Substitutions in a minibinder against a stress-response A/B barrel protein

The target is a stress-response A/B barrel domain-containing protein from Acidobacteriota.

Target sequence: MLLHLVCFKYKPETDAAARTQHRERLAALKTLDGVIDLKVGEDVVRSPRSYDTGLMITFPDRAALDAYAKNPQHVPVAQFGVSLSEHIVSVDFQI

Starting binder sequence: HNSSSISRKELEEYIQGFIDIDVHIFDSYIAKGKDLDAFIKQSRKEFRIFIKFILADSDNPDYFRYAKKREKELMRELRRKKREAEKA

Modelled complex:
């Protein structure tokens, strides 16, 4: 099983409504083929090293992650996230 | 992620993916009694941001016309769903 973790640091000009809708769009990806589980949330610590939004997705294998990455419903959400963010980091690992 | 020229097929698929997700979220707003007018306004704004982003390097006026047509279709569908929810 593969775990996909992503953290988003929004641009200062990204307003609260856009942040909320981004998290809602991320949450909607839960129903896509190959997604075992999906969690999305707003950071609550707000420390100097904190990001703003966290995403966790589990997949059965690497092939499912690769199919998700190019899924037409995921690509617009990912590109929207890029347009809102100054930094995005990720890690993918087996569990 | 690099900016690259989008194909017509990619444009159509990405727009359809955006619409499918926003319609799905809107159904959840209806079920939970959330603010439908606020969603419609935000959805239109974010669709326009998305289109500007994916067409940033395009000079094809047909792509912008297609995107505008699809924006209008999304707005009509959300407003139709809102009217139906208000009758219940």
């Amino acid at each position: 099983m593969l775990l996909h973790l992503v953290c988003f640091k929004y641009k200062p000009e990204t307003d609260a409504a856009a942040r909320t809708q981004h998290r809602e769009r991320l949450a909607a990806l839960k129903t896509l083929d190959g997604v075992i589980d999906l969690k999305v949330g707003e950071d609550v610590v707000r420390s100097p090293r904190s990001y703003d939004t966290g995403l966790m997705i589990t997949f059965p294998d690497r092939a499912a992650l690769d199919a998700y990455a190019k899924n037409p419903q995921h690509v617009p959400v990912a590109q929207f996230g890029v347009s809102l963010s100054e930094h995005i980091v990720s890690v993918d690992f087996q569990i | 992620h690099n900016s690259s020229s989008i194909s017509r097929k990619e444009l159509e698929e990405y727009i359809q993916g955006f619409i499918d997700i926003d319609v799905h979220i809107f159904d959840s707003y209806i079920a939970k009694g959330k603010d439908l007018d606020a969603f419609i306004k935000q959805s239109r704004k974010e669709f326009r941001i998305f289109i500007k982003f994916i067409l940033a390097d395009s000079d094809n006026p047909d792509y912008f016309r297609y995107a505008k047509k699809r924006e209008k279709e999304l707005m009509r569908e959300l407003r139709r769903k809102k009217r139906e929810a208000e009758k219940a």

All structures and binding outcomes here are computed predictions, with no affinity measurements behind them.

1. Y14I+D20I+D22N, all in the binder's first helix, is predicted to bind far worse than the starting design, which remains the incumbent (the best so far). Originally, Tyr14 rests on target Val75, Asp20 grazes target Gln73, and Asp22 forms a salt bridge with target Arg25. Asparagine keeps aspartate's shape but not its charge, which may contribute, although the new design has no reliable pose to inspect.

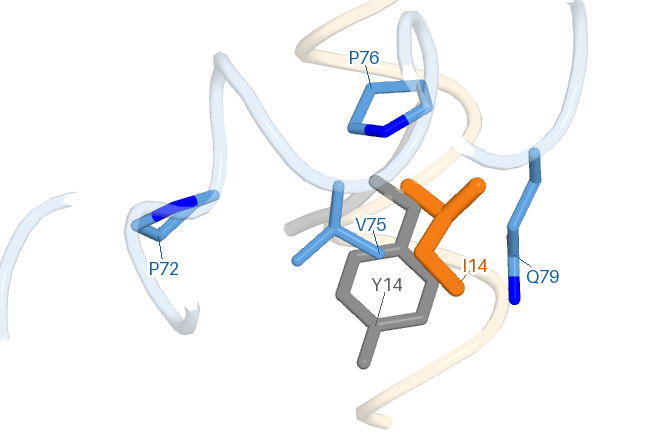
Y14I near target Pro72, Val75, Pro76 and Gln79, with the old side chain gray, the new one orange and target residues blue. Dashes in these pictures mark polar contacts in a single prediction; only those that persist from model to model count as bonds in the text.

2. G17S+K34Y+E46I is predicted to weaken binding. In the incumbent, Gly17 lies close to target Pro72, Gln73 and Pro76, loop residue Lys34 pairs with target Glu24, and Glu46 in the second helix leans on target Arg25 and Phe80. The new design cannot be placed with confidence, so crowding by serine and the loss of two charges are only possible causes.

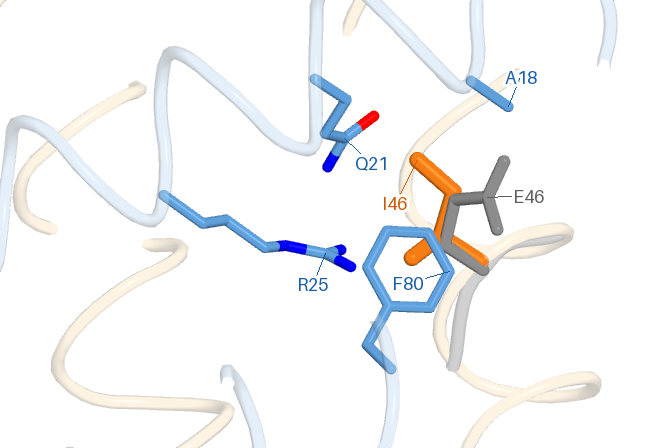
E46I, overlaid on the incumbent's pose, with target Ala18, Gln21, Arg25 and Phe80.

3. D22Q+E46L is predicted to be very damaging. It neutralizes two binder carboxylates, one on each helix, that both meet target Arg25. No dependable pose emerges, but a reasonable inference is that this arginine favors negative charge nearby, which neither glutamine nor leucine supplies.

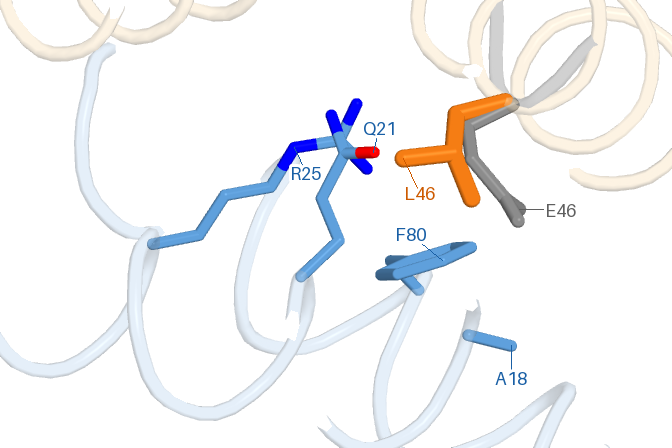
E46L, superimposed on the incumbent's pose, beside target Gln21, Arg25 and Phe80.

4. With I21V+I25W+F50L, the design is predicted to bind far worse. The incumbent's Ile21 and Ile25, a helical turn apart, both lie against target Arg25, while its Phe50 covers target Pro76. Valine and leucine shrink two of these side chains, and tryptophan greatly enlarges the other. The fit may suffer either way, but the new arrangement is too uncertain to tell.

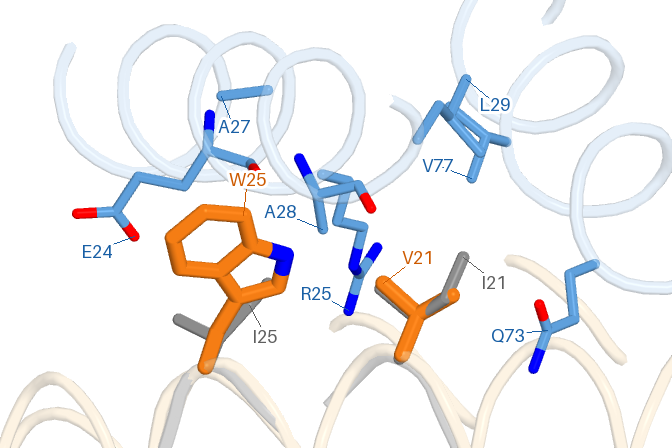
I25W and I21V, laid onto the incumbent's pose, among target Glu24, Arg25, Ala28 and Gln73.

5. Y14K+F18D+D22W is predicted to weaken binding greatly. Charged groups replace the binder rings that touch target Val75 (Tyr14) and target Arg25 and Pro76 (Phe18), and Trp22 cannot keep the salt bridge to that arginine. Burying charge against nonpolar surface is generally costly, though without a trustworthy pose this remains conjecture.

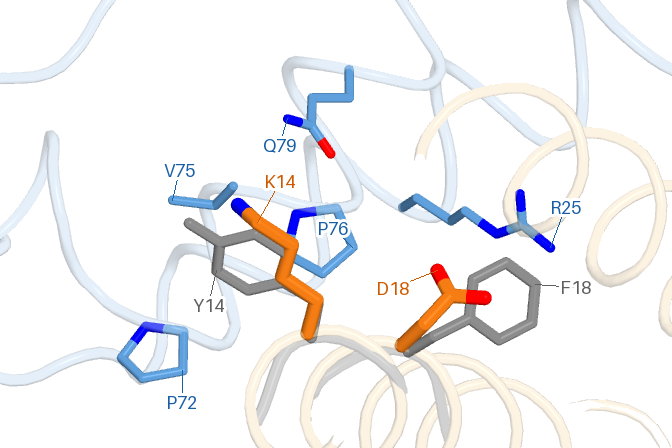
Y14K and F18D, overlaid on the incumbent's pose, with target Arg25, Val75 and Pro76.

6. E13M+I54H is predicted to bind worse. In the incumbent, Glu13 on the first helix touches target Pro72, and Ile54 on the second only brushes target Gln79. The new design finds no convincing pose, and these modest contacts do not explain why.

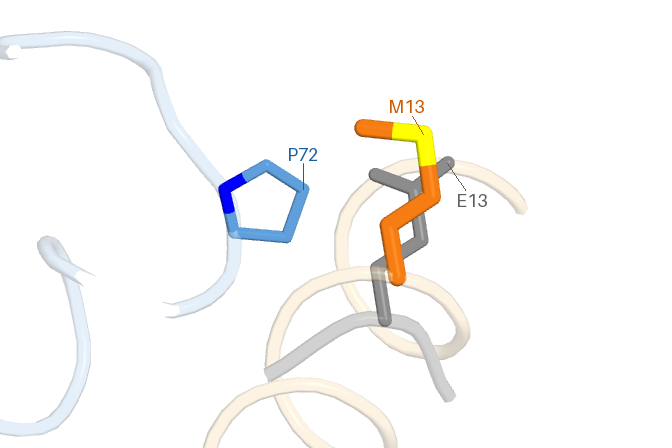
E13M beside target Pro72.

7. E46D is predicted to strengthen binding greatly, and this design becomes the incumbent. Binder Asp46 keeps glutamate's contacts with target Arg25 and Phe80 and adds a salt bridge to the arginine. Elsewhere, binder Phe39 gains contact with target Gln21, while binder Glu13 leaves target Pro72. Because the substitution stands alone, the gain belongs to it. The charge is unchanged, so a side chain shorter by one methylene probably just fits this site better.

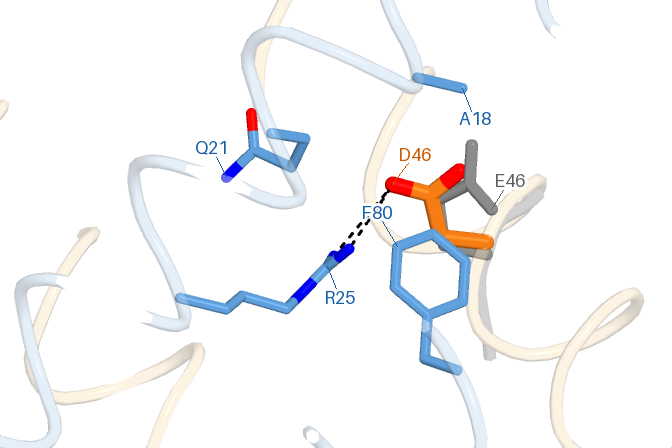
E46D with target Ala18, Gln21, Arg25 and Phe80.

8. Added to the E46D incumbent, H1S+F53M is predicted to be damaging. Binder position 1 has no lasting target contact before or after. Met53 reaches the same target residues as Phe53, namely Gln79, Val82 and Ser83, but its neighbors lose contacts: binder Ile49 with target Phe80, and binder Phe50 and Ile54 with target Gln79. A rigid ring may seat this stretch of the second helix better than a flexible chain.

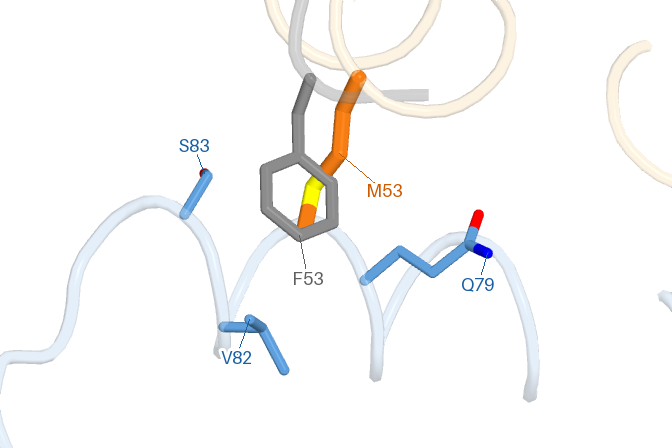
F53M against target Gln79, Val82 and Ser83.

9. I54T is predicted to be tolerated, with binding about the same, and the incumbent stays. Binder Ile54 now rests against target Gln79, and threonine replaces that packing with a hydrogen bond to the same residue. Glutamine offers both methylene groups and a polar amide, which may make this an even trade.

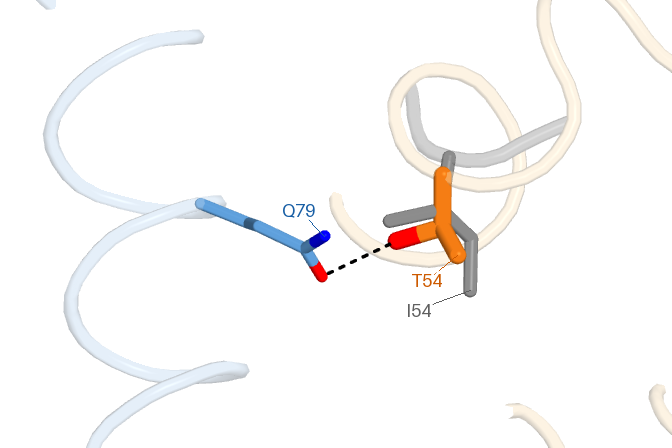
I54T beside target Gln79.

10. D20H+D46K is predicted to bind far worse. Binder Asp20 scarcely reaches target Gln73, whereas binder Asp46 pairs with target Arg25. Lysine would put a positive charge beside that arginine, so repulsion is plausible, though the substitutions are not separated and no reliable pose results.

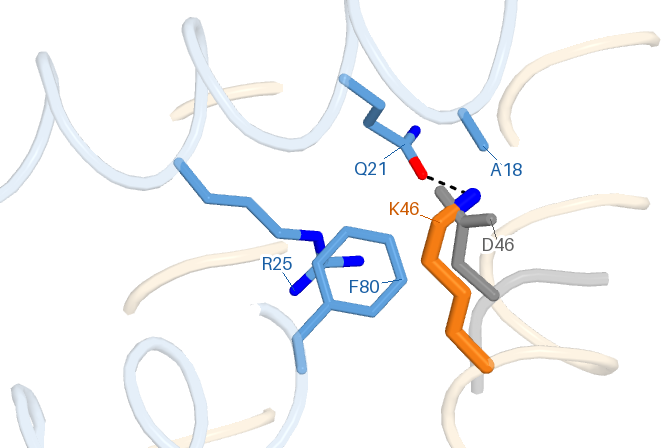
D46K with target Ala18, Gln21, Arg25 and Phe80.

11. F18W+H24K is predicted to be advantageous, and both substitutions join E46D in the incumbent. On the binder's first helix, Trp18 retains phenylalanine's contacts with target Arg25 and Pro76, extends to target Phe80, and adds a backbone hydrogen bond with the arginine. Binder His24 only skims target Ala28, but Lys24 hydrogen-bonds to target Thr31. Greater reach may help at both positions. Binder Tyr29 also gains a hydrogen bond to target Gln21, while the salt bridges from binder Lys45 to target Asp15 and from binder Asp46 to target Arg25 disappear.

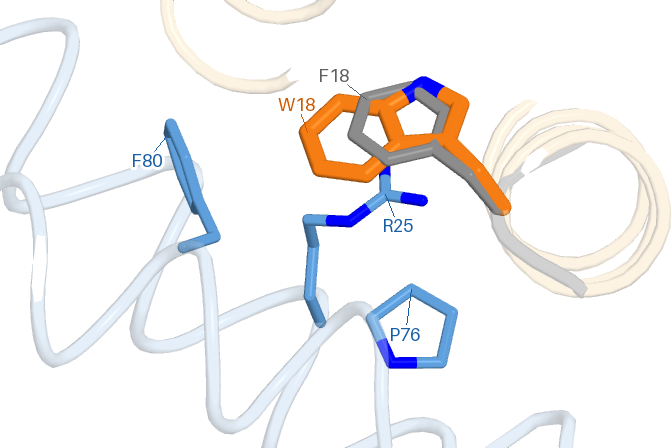
F18W against target Arg25, Pro76 and Phe80.

12. Y29T+F39N+F50I is predicted to weaken binding sharply. Binder Tyr29 and Phe39 both engage target Gln21, and their smaller replacements make no stable target contact. Binder Ile50 still meets target Pro76 and Gln79 and even adds Phe80. Losing the rings around target Gln21 may therefore matter more, along with the accompanying loss of binder Trp18's hydrogen bond and binder Lys34's salt bridge.

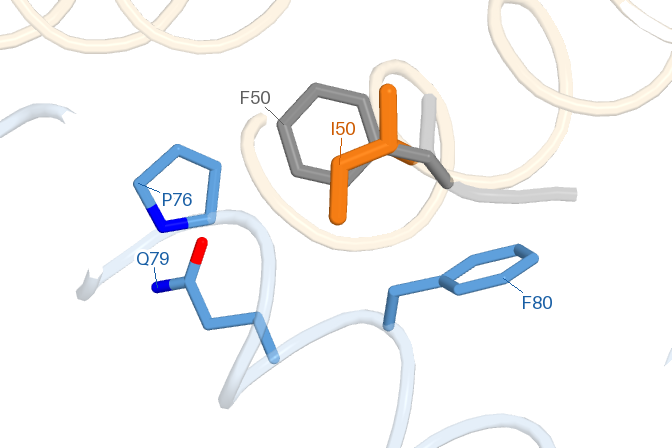
F50I beside target Pro76, Gln79 and Phe80.

13. S28K+I49R+F50W is predicted to bind better, so all three are carried forward. Binder Ser28 has no persistent partner, whereas Lys28 forms a salt bridge with target Glu24. Binder position 49 trades isoleucine's contact with target Phe80 for arginine's salt bridge to target Asp15 and contact with target Leu84. Binder Trp50 keeps target Pro76 and Gln79, hydrogen-bonds to the latter, and also covers Phe80. Complementary charges and a broader ring could each contribute.

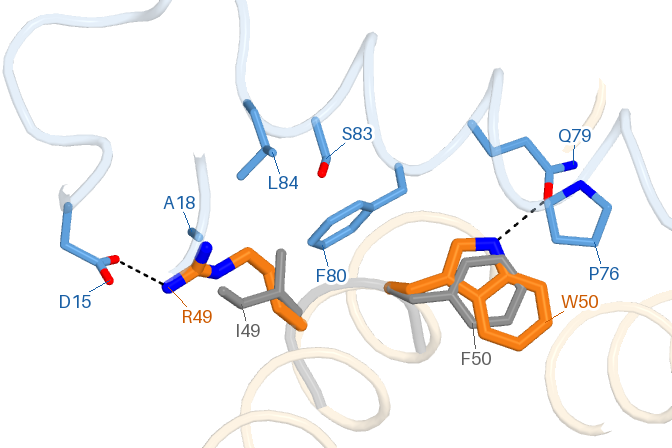
F50W and I49R among target Asp15, Pro76, Gln79, Phe80 and Leu84.

14. D22L+K28I+Q42V is predicted to be severely damaging. Binder Leu22 touches target Arg25 but cannot form aspartate's salt bridge, and binder Ile28 gives up lysine's bridge to target Glu24. Binder Trp18 also loses its hold on the arginine. Binder Val42 spreads from target Ala17 to Ala18, Gln21 and Phe80, and binder Asp46 regains its salt bridge, but these gains apparently do not compensate.

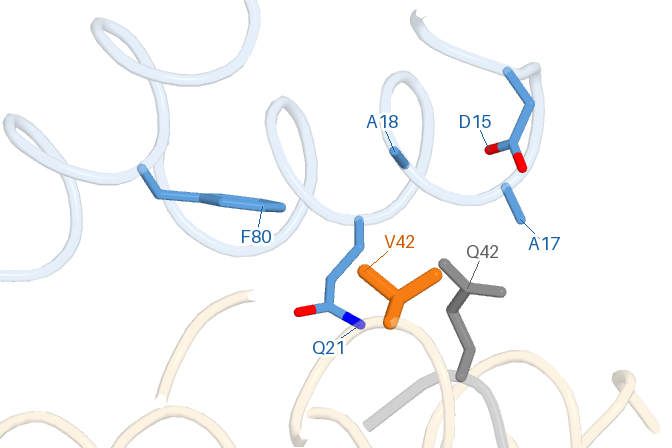
Q42V with target Ala17, Ala18, Gln21 and Phe80.

15. With I25A+F53L, the design is predicted to bind worse. Binder Ala25 keeps target Glu24 but no longer reaches Arg25, and binder Leu53 keeps target Gln79 but drops Val82 and Ser83. Binder Ile21 gains contacts, yet Trp18 and Lys24 lose backbone hydrogen bonds and Lys28 loses its salt bridge. The smaller side chains may let the interface shift.

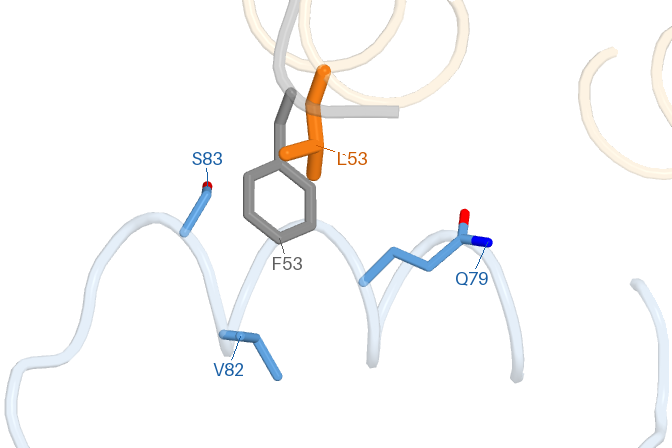
F53L against target Gln79, Val82 and Ser83.

16. F53Y is predicted to leave binding essentially unchanged, and the incumbent keeps Phe53. Tyrosine lies across target Gln79, Val82 and Ser83 just as phenylalanine does. Taken with the methionine and leucine designs, this suggests that the ring is what suits this patch, and that a hydroxyl adds little.

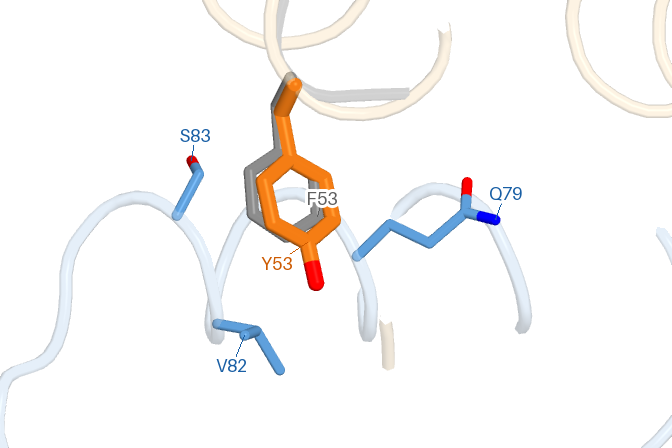
F53Y against target Gln79, Val82 and Ser83.

17. D22W+Q42L is predicted to weaken binding greatly. In the incumbent, Asp22 pairs with target Arg25 and Gln42 touches target Ala17. No credible pose is found, but replacing a small anion with a bulky neutral ring seems the likelier cause.

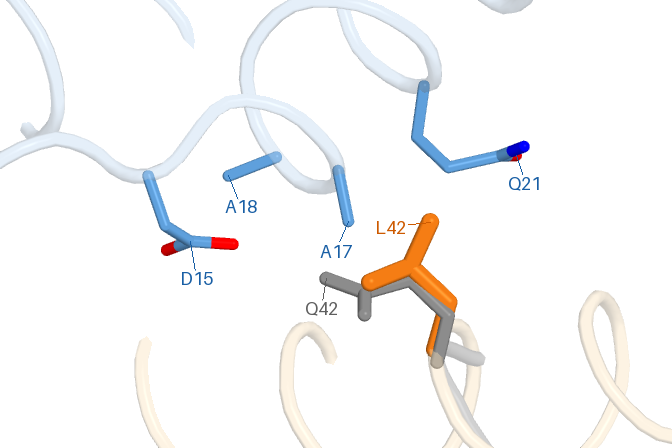
Q42L, overlaid on the incumbent's pose, near target Asp15, Ala17, Ala18 and Gln21.

The best overall is design 13, carrying F18W+H24K+S28K+E46D+I49R+F50W. It is predicted to bind far better than the start, and its interface is modelled with confidence.

Final binder sequence: HNSSSISRKELEEYIQGWIDIDVKIFDKYIAKGKDLDAFIKQSRKDFRRWIKFILADSDNPDYFRYAKKREKELMRELRRKKREAEKA

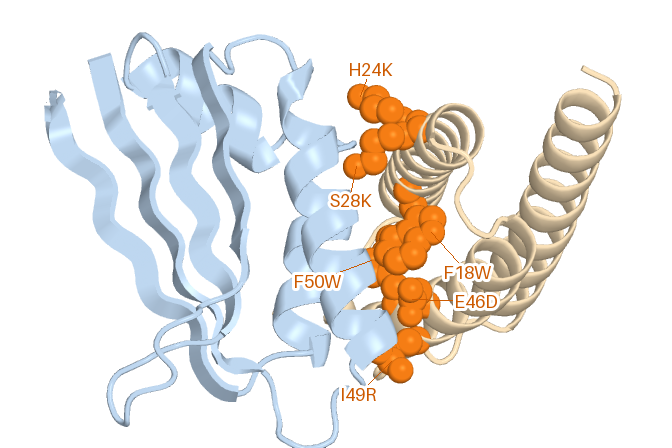
The whole final complex, with the target pale blue, the binder pale orange and side chains that differ from the start as orange spheres.

On the binder's first helix, the predictions favor surrounding target Arg25 with aspartate at 22, a large aromatic at 18 and isoleucines at 21 and 25. Every design that replaces Asp22 is predicted to bind far worse, although none changes it alone. Nearby, they favor binder Tyr14 over target Pro72, Val75 and Pro76, and binder Tyr29 and Phe39, one from each helix, around target Gln21.

On the second helix, they favor a short acid at 46, the only gain traced to a single substitution, and aromatics at 50 and 53 along the target helix from Pro76 to Ser83. Position 53 accepts phenylalanine or tyrosine, and 54 accepts isoleucine or threonine. Long basic side chains complete the modelled interface, though their support comes from combined substitutions: binder Lys24 toward target Thr31, Lys28 and Lys34 toward target Glu24, and Arg49 toward target Asp15. The predictions argue against neutralizing or reversing the binder's negative charges near target Arg25, and against exchanging its interface rings for smaller or charged side chains.